# A nanobody against a bacterial carrier domain-containing protein

The target, a bacterial carrier domain-containing protein: MQDRIQDIIIHSLKELNEELEKVELENPTIETRLYGVDGVLDSLALVTLITDLEEKISEEFGKNITLADERAMSQRRSPFRDVKSLVEYIEILLKEENDE

The starting nanobody, numbered sequentially rather than by an antibody scheme: QVQLQESGGGLVAAGGSLRLSCAASGNTANVNFMGWYRQAPGKERELVASITKDGFTRYADSVKGRFTISRDNAKNTVYLAMASLKPEDTAVYYCAAREYYFDPDNFSVRKLREYWGQGTQVTVSS

All structures here were computed, and every statement about binding is a prediction drawn from a modeled interface, not a measurement.

## CDR1 and CDR2 near the target's L44 and V47

The call for F33S was that predicted binding stayed flat. In CDR1, the binder's F33 had rested against the target's V47 and T51, whereas serine only grazed V47. The ring therefore seemed dispensable, but removing it brought no advantage, and the starting design remained the running best.

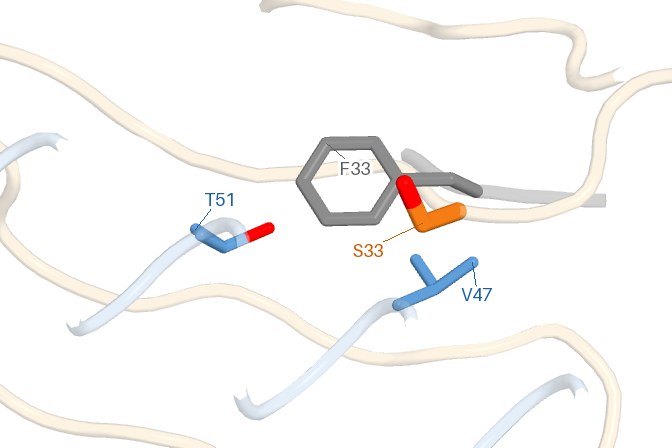
F33S beside the target's V47 and T51, with the old side chain in gray, the new one in orange and target residues in blue. Here and below, any dashes link polar atoms that lie close in one sampled model; the text follows the consensus of the predictions, so the two can differ.

T52D with S108D was predicted to be strongly unfavorable for binding. In CDR2, aspartate 52 gave up most of threonine's contact with the target's L44. In CDR3, aspartate 108 lay against the target's M73 and lost serine's hydrogen bond to the backbone of target A72. Both replacements put a charge beside a nonpolar side chain, so either could have been costly.

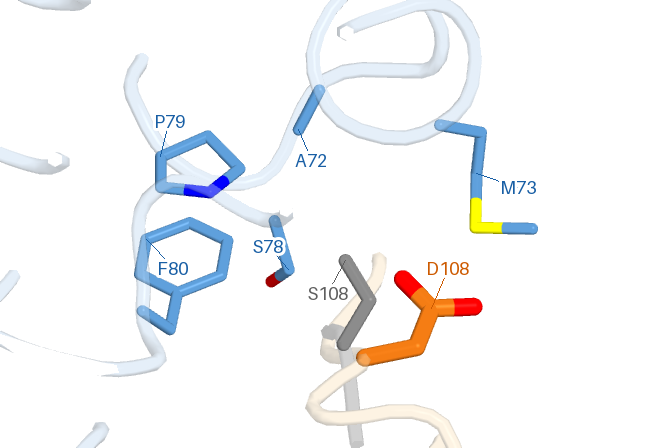
S108D among the target's A72, M73, S78 and F80.

## CDR3 and the surface around the target's L46

The variant carrying F102L and V109F behaved in the model as a badly compromised binder. The binder's F102 had covered the target's S43, L44 and V47; leucine kept S43 but traded the other two for Y35 and L46. Phenylalanine 109 retained valine's contacts with the target's L46, A68 and F80 and also reached V47 and I50. The ring may have crowded this site, although the paired change left the blame unassigned.

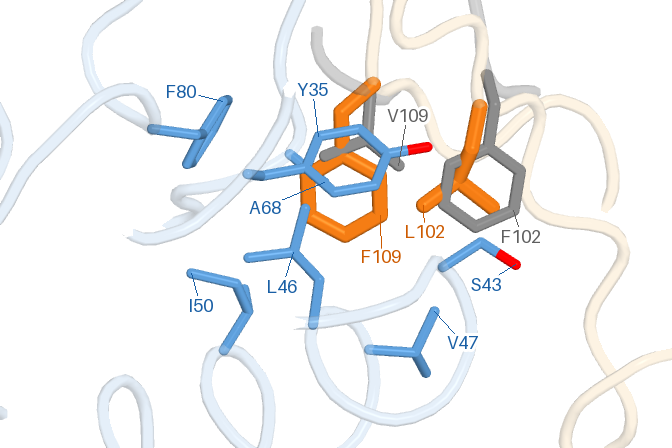
V109F and F102L with the target's Y35, S43, L46, V47, I50, A68 and F80.

V109Y alone, compared with the running best, was predicted to reduce affinity sharply. The variant could not be placed reliably on the target, so its contacts were unknown. A bulky ring with a hydroxyl group was plausibly a poor fit where valine had nestled among the target's L46, A68 and F80.

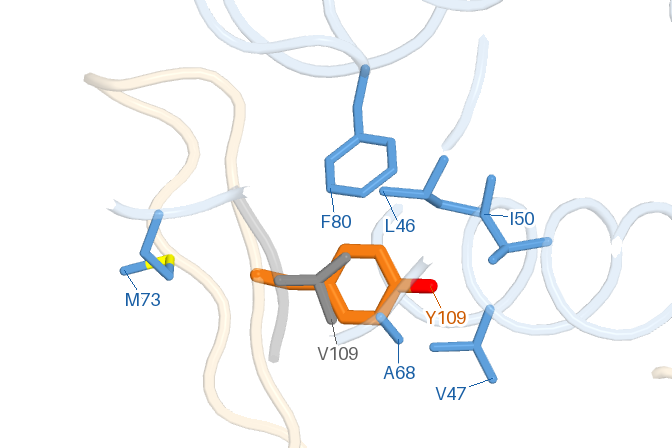
Position 109, the site of V109Y, near the target's L46, A68 and F80.

F102R with D103N rendered the modeled binder far less sticky toward the target, and again no dependable pose emerged. The original F102 had lain on the target's S43, L44 and V47, and D103 against its M73. A charged arginine on that largely nonpolar patch was the likelier problem, but the two replacements were not separated.

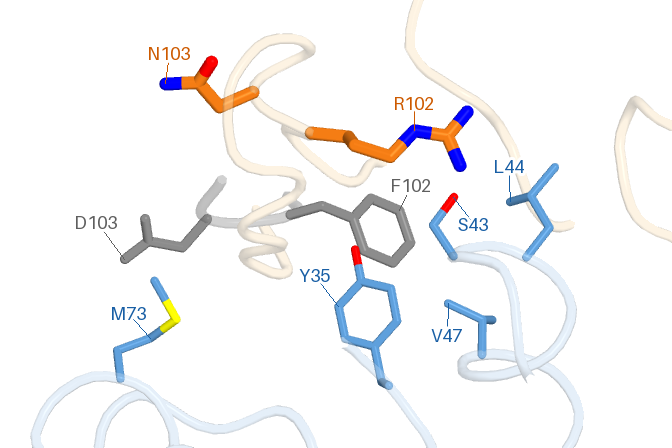
F102R and D103N, laid onto the earlier design's pose, near the target's S43, L44, V47 and M73.

## The edge of CDR2

For K53R, predicted binding came out level. Lysine and arginine both merely brushed the target's L44, so the replacement preserved the charge at a position with little part in the interface.

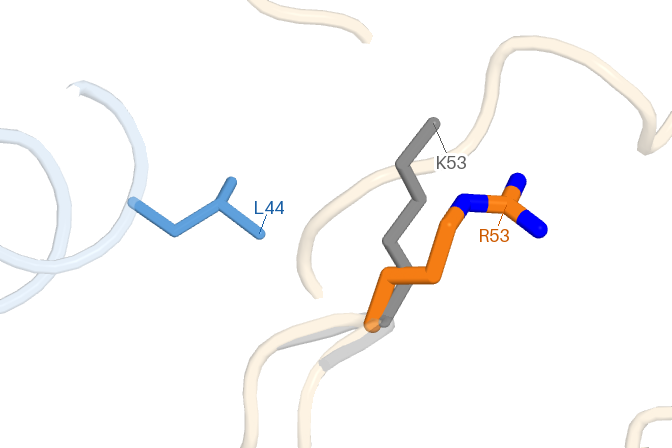
K53R near the target's L44.

## CDR3 from the target's Y35 to its F80

V109P with K111L was computed to be neutral for binding. Proline, compact and nonpolar like valine, met the same target residues, L46, A68 and F80. Leucine 111 kept lysine's backbone hydrogen bond with the target's A68. Neither replacement was carried forward from this variant.

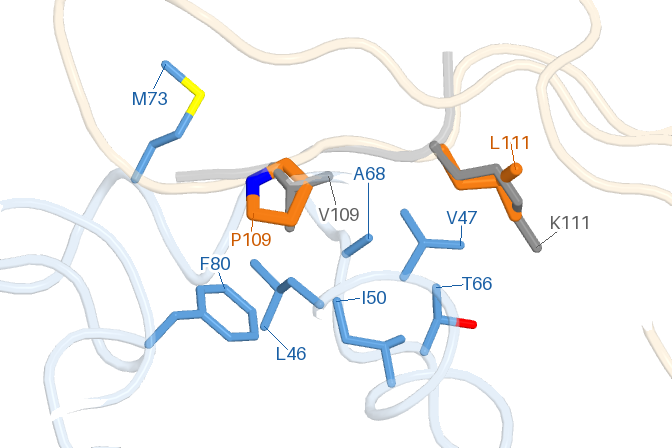
V109P and K111L with the target's L46, T66, A68 and F80.

Variant K111I behaved as a predicted equal of the running best, which was still the starting design. The hydrogen bond to the target's A68 again survived. Because it joined main chain to main chain, it did not require lysine's side chain.

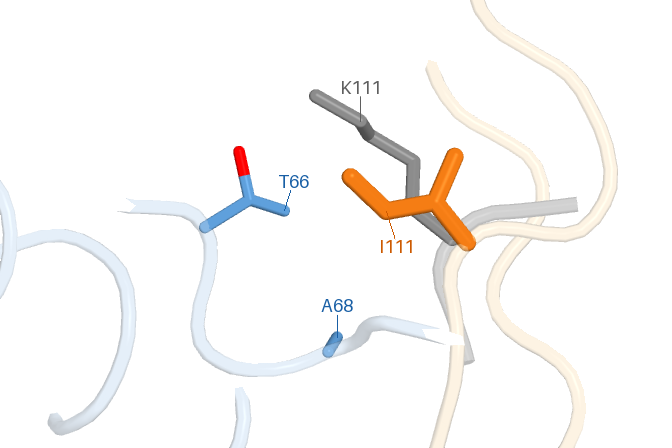
K111I beside the target's T66 and A68.

S108M with R110L was predicted to enhance affinity, and this variant became the running best. Methionine 108 exchanged serine's hydrogen bond for packing against the target's A72, M73 and F80. Leucine 110 stayed against the target's D69 and M73 but gave up arginine's salt bridge with E70. Broader nonpolar coverage apparently outweighed two lost polar interactions, which can be worth little when water competes for them. The credit belonged to the pair.

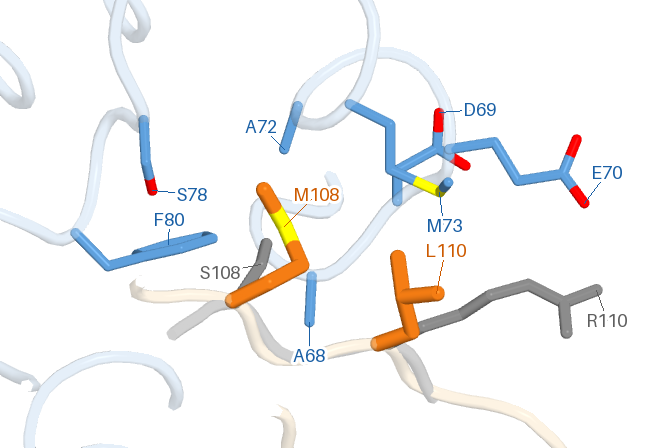
S108M and R110L with the target's D69, E70, A72, M73 and F80.

F107L with L110E left the binder less sticky in the prediction. Leucine 107 kept the backbone hydrogen bond to the target's S78 and contacts with G36 and R81, but lost V37 while gaining Y35. Glutamate 110 lost leucine's packing on the target's D69 and M73 and brought a negative charge close to its E70. Repulsion was a reasonable suspect, though the smaller side chain at 107 may have contributed.

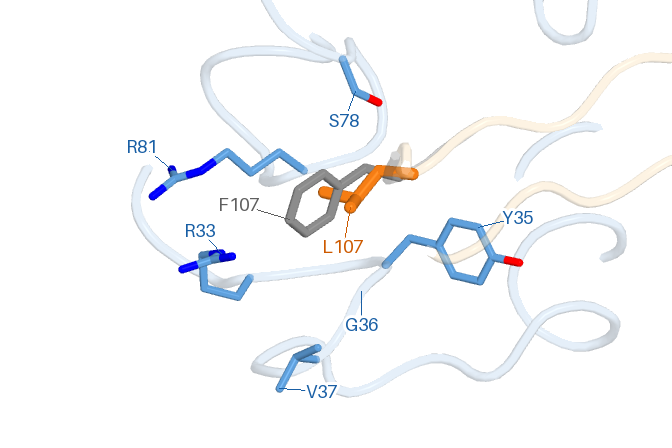
F107L among the target's Y35, G36, V37, S78 and R81.

## CDR2 and binder position 102 along the target's helices

The call for D54E with F102I was a drop in predicted binding. Glutamate 54 behaved like aspartate, touching the target's L44 while sitting near the like-charged D42. Isoleucine 102 reached only the target's S43, abandoning L44 and V47. That larger change in contacts suggested that a short, branched side chain could not stand in for the flat ring.

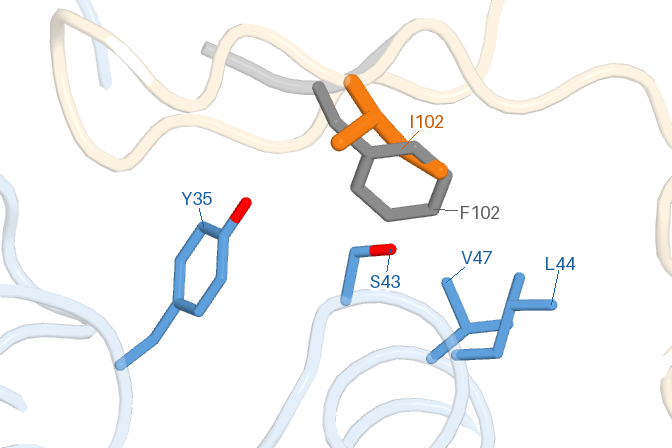
F102I with the target's S43, L44 and V47.

F56L was predicted to be favorable for binding and joined S108M and R110L in the running best. Just before the replacement, the binder's F56 touched the target's E19, L20 and A45; leucine touched L16, E19, A45 and T48. The smaller, more flexible side chain may have settled better between the helices. The contacts offered only a partial explanation, since phenylalanine had also reached L16 and T48 in the starting model.

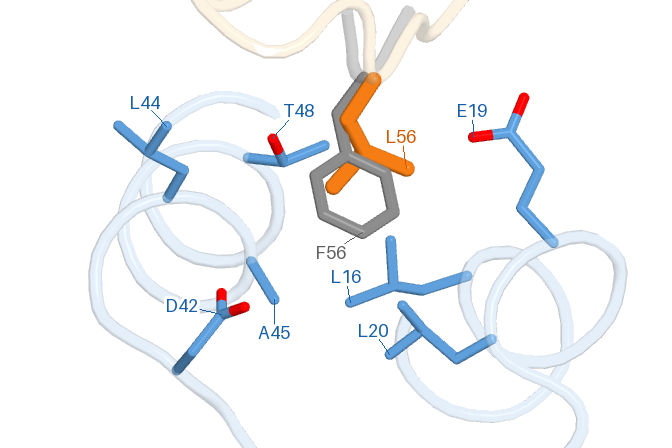
F56L among the target's L16, E19, L20, A45 and T48.

The variant with R58N and K111L behaved as an improved binder in the model, and both replacements entered the running best. The binder's R58 had formed salt bridges with the target's E15 and D52, but also lay near its positively charged K56. Asparagine gave up the bridges, removed that repulsion and hydrogen-bonded to D52. Leucine 111 kept the backbone bond to the target's A68. The earlier neutral variants at 111 pointed toward position 58 as the source, although R58N was never tested alone.

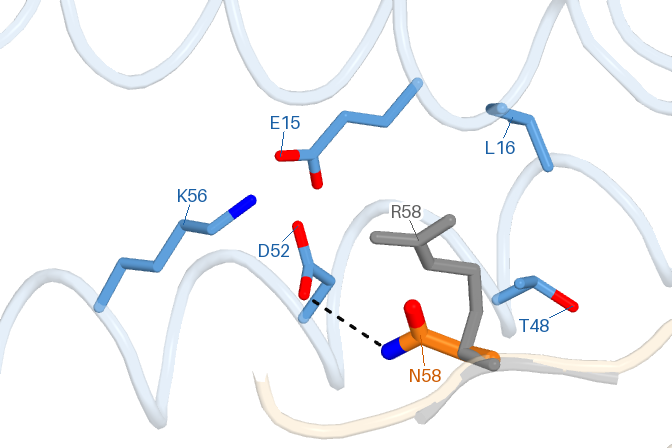
R58N with the target's E15, T48, D52 and K56.

T57L with F102K was predicted to reduce affinity greatly. The binder's T57 had hydrogen-bonded to the target's E19 through both backbone and side chain, and leucine kept neither bond. Lysine 102 touched only the target's S43, losing phenylalanine's hold on L44 and V47. A polar anchor and a nonpolar one thus disappeared together.

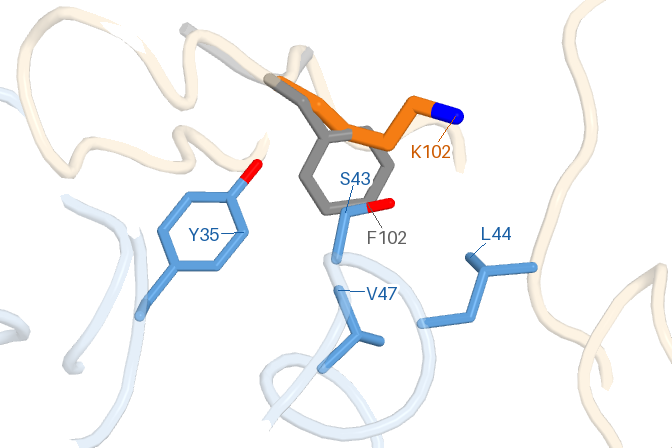
F102K beside the target's S43, L44 and V47.

## Binder positions 109, 52 and their neighbors

V109K made the modeled binder much less sticky. Lysine lost all of valine's packing with the target's L46, A68 and F80 and only skimmed M73. The hydrogen bonds from binder N58 to target D52 and from binder F107 to target S78 also vanished. A long, charged side chain apparently could not occupy this nonpolar site, and the disturbance spread.

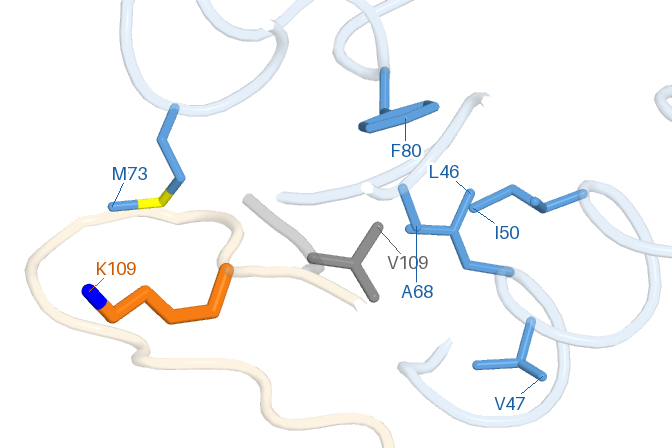
V109K near the target's L46, A68, M73 and F80.

For V109L, predicted binding went down. Leucine kept valine's three partners and added the target's V47 and I50, while the neighboring binder L110 lost contact with target M73. Touching more residues did not mean fitting better: even one extra carbon seemed enough to strain the fit.

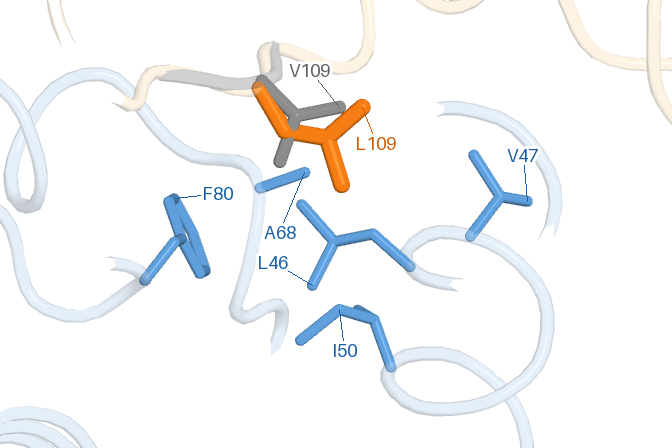
V109L among the target's L46, V47, I50, A68 and F80.

T52N with V109I was computed to be unfavorable for binding. Asparagine 52 stayed against the target's L44 and added hydrogen bonds to its backbone and to T48. Isoleucine 109, like leucine, extended to the target's V47 and I50. These gains did not explain the decline, but crowding at 109 would have been consistent with V109L.

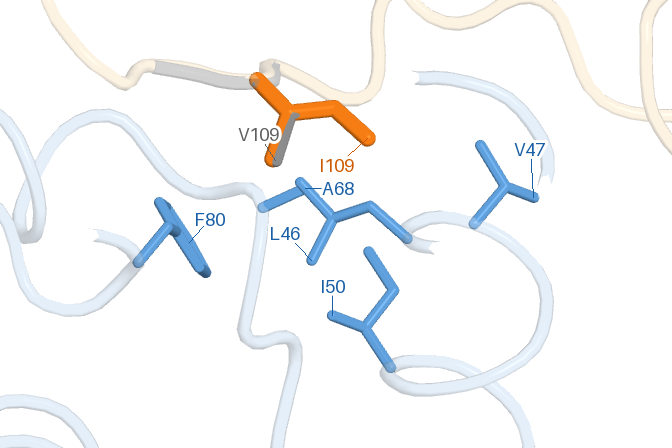
V109I among the target's L46, V47, I50, A68 and F80.

The variant with T52F and D54S behaved as a severely compromised binder in the prediction. Phenylalanine 52 spread from the target's L44 onto V47 and T48, while serine 54 escaped the repulsion from target D42 but nearly lost L44. Elsewhere, binder F33, L47 and L56 lost contact with target V47, E55 and L16, respectively. The large ring may have wedged the surfaces apart, although D54S could have shared the blame.

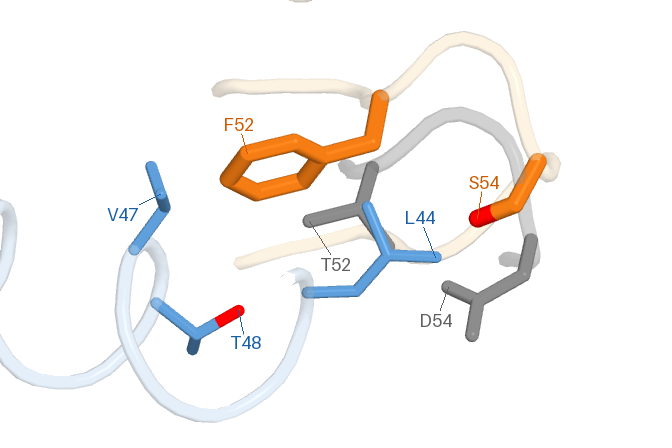
T52F and D54S with the target's L44, V47 and T48.

T52S with L111N was predicted to lower affinity relative to the running best. Serine 52, lacking threonine's methyl group, made only glancing contact with the target's L44, and the binder's F102 lost L44 as well. Asparagine 111 kept the backbone bond to the target's A68 and also packed against it. Thinner coverage of L44 was a plausible cause, though not an isolated one.

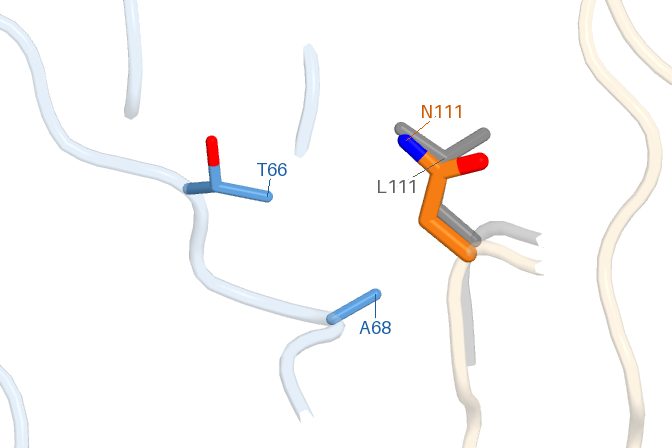
L111N beside the target's T66 and A68.

## The whole interface

The best design overall carried F56L, R58N, S108M, R110L and K111L. It was predicted to bind far better than the starting nanobody, with a confidently modeled interface.

Its sequence: QVQLQESGGGLVAAGGSLRLSCAASGNTANVNFMGWYRQAPGKERELVASITKDGLTNYADSVKGRFTISRDNAKNTVYLAMASLKPEDTAVYYCAAREYYFDPDNFMVLLLREYWGQGTQVTVSS

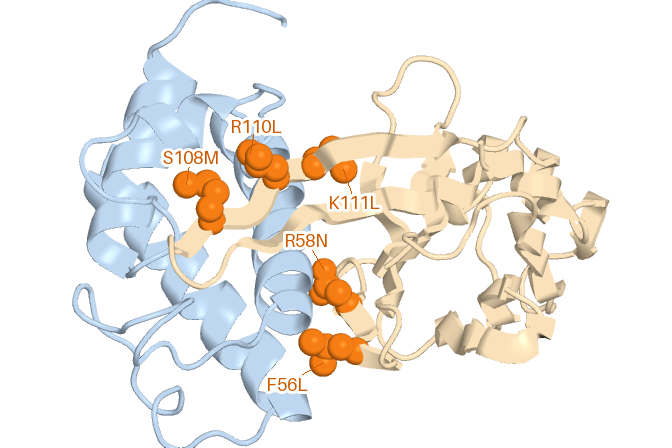
The final complex, with the target in pale blue, the binder in pale orange and the side chains that differ from the start as orange spheres.

## What the predictions favored for this target

In CDR3, the predictions favored a compact, nonpolar residue at binder position 109, facing the target's L46, A68 and F80. Valine suited it, proline was tolerated in one pairing, and every variant with something larger fared worse. Methionine 108 and leucine 110 together covered the surface around the target's M73. Phenylalanine was best left at 102, over the target's L44 and V47, and at 107, beside its G36 and V37, although both were only replaced in pairs. Position 111 bonded to the target's A68 through its backbone and accepted several side chains.

In CDR2, the predictions favored threonine 52 against the target's L44, leucine 56 between its helices, threonine 57 bonded to its E19, and a neutral asparagine 58 facing its D52. Binder positions 33 and 53 tolerated the replacements tried.

The changes to avoid were bulk or charge at 109 and, on the evidence of paired replacements, positive charge at 102, acidic residues at 108 or 110, and departures from threonine at 52. Overall, the models favored closely fitted nonpolar side chains, supported by a few hydrogen bonds, over simply adding contacts or keeping every salt bridge.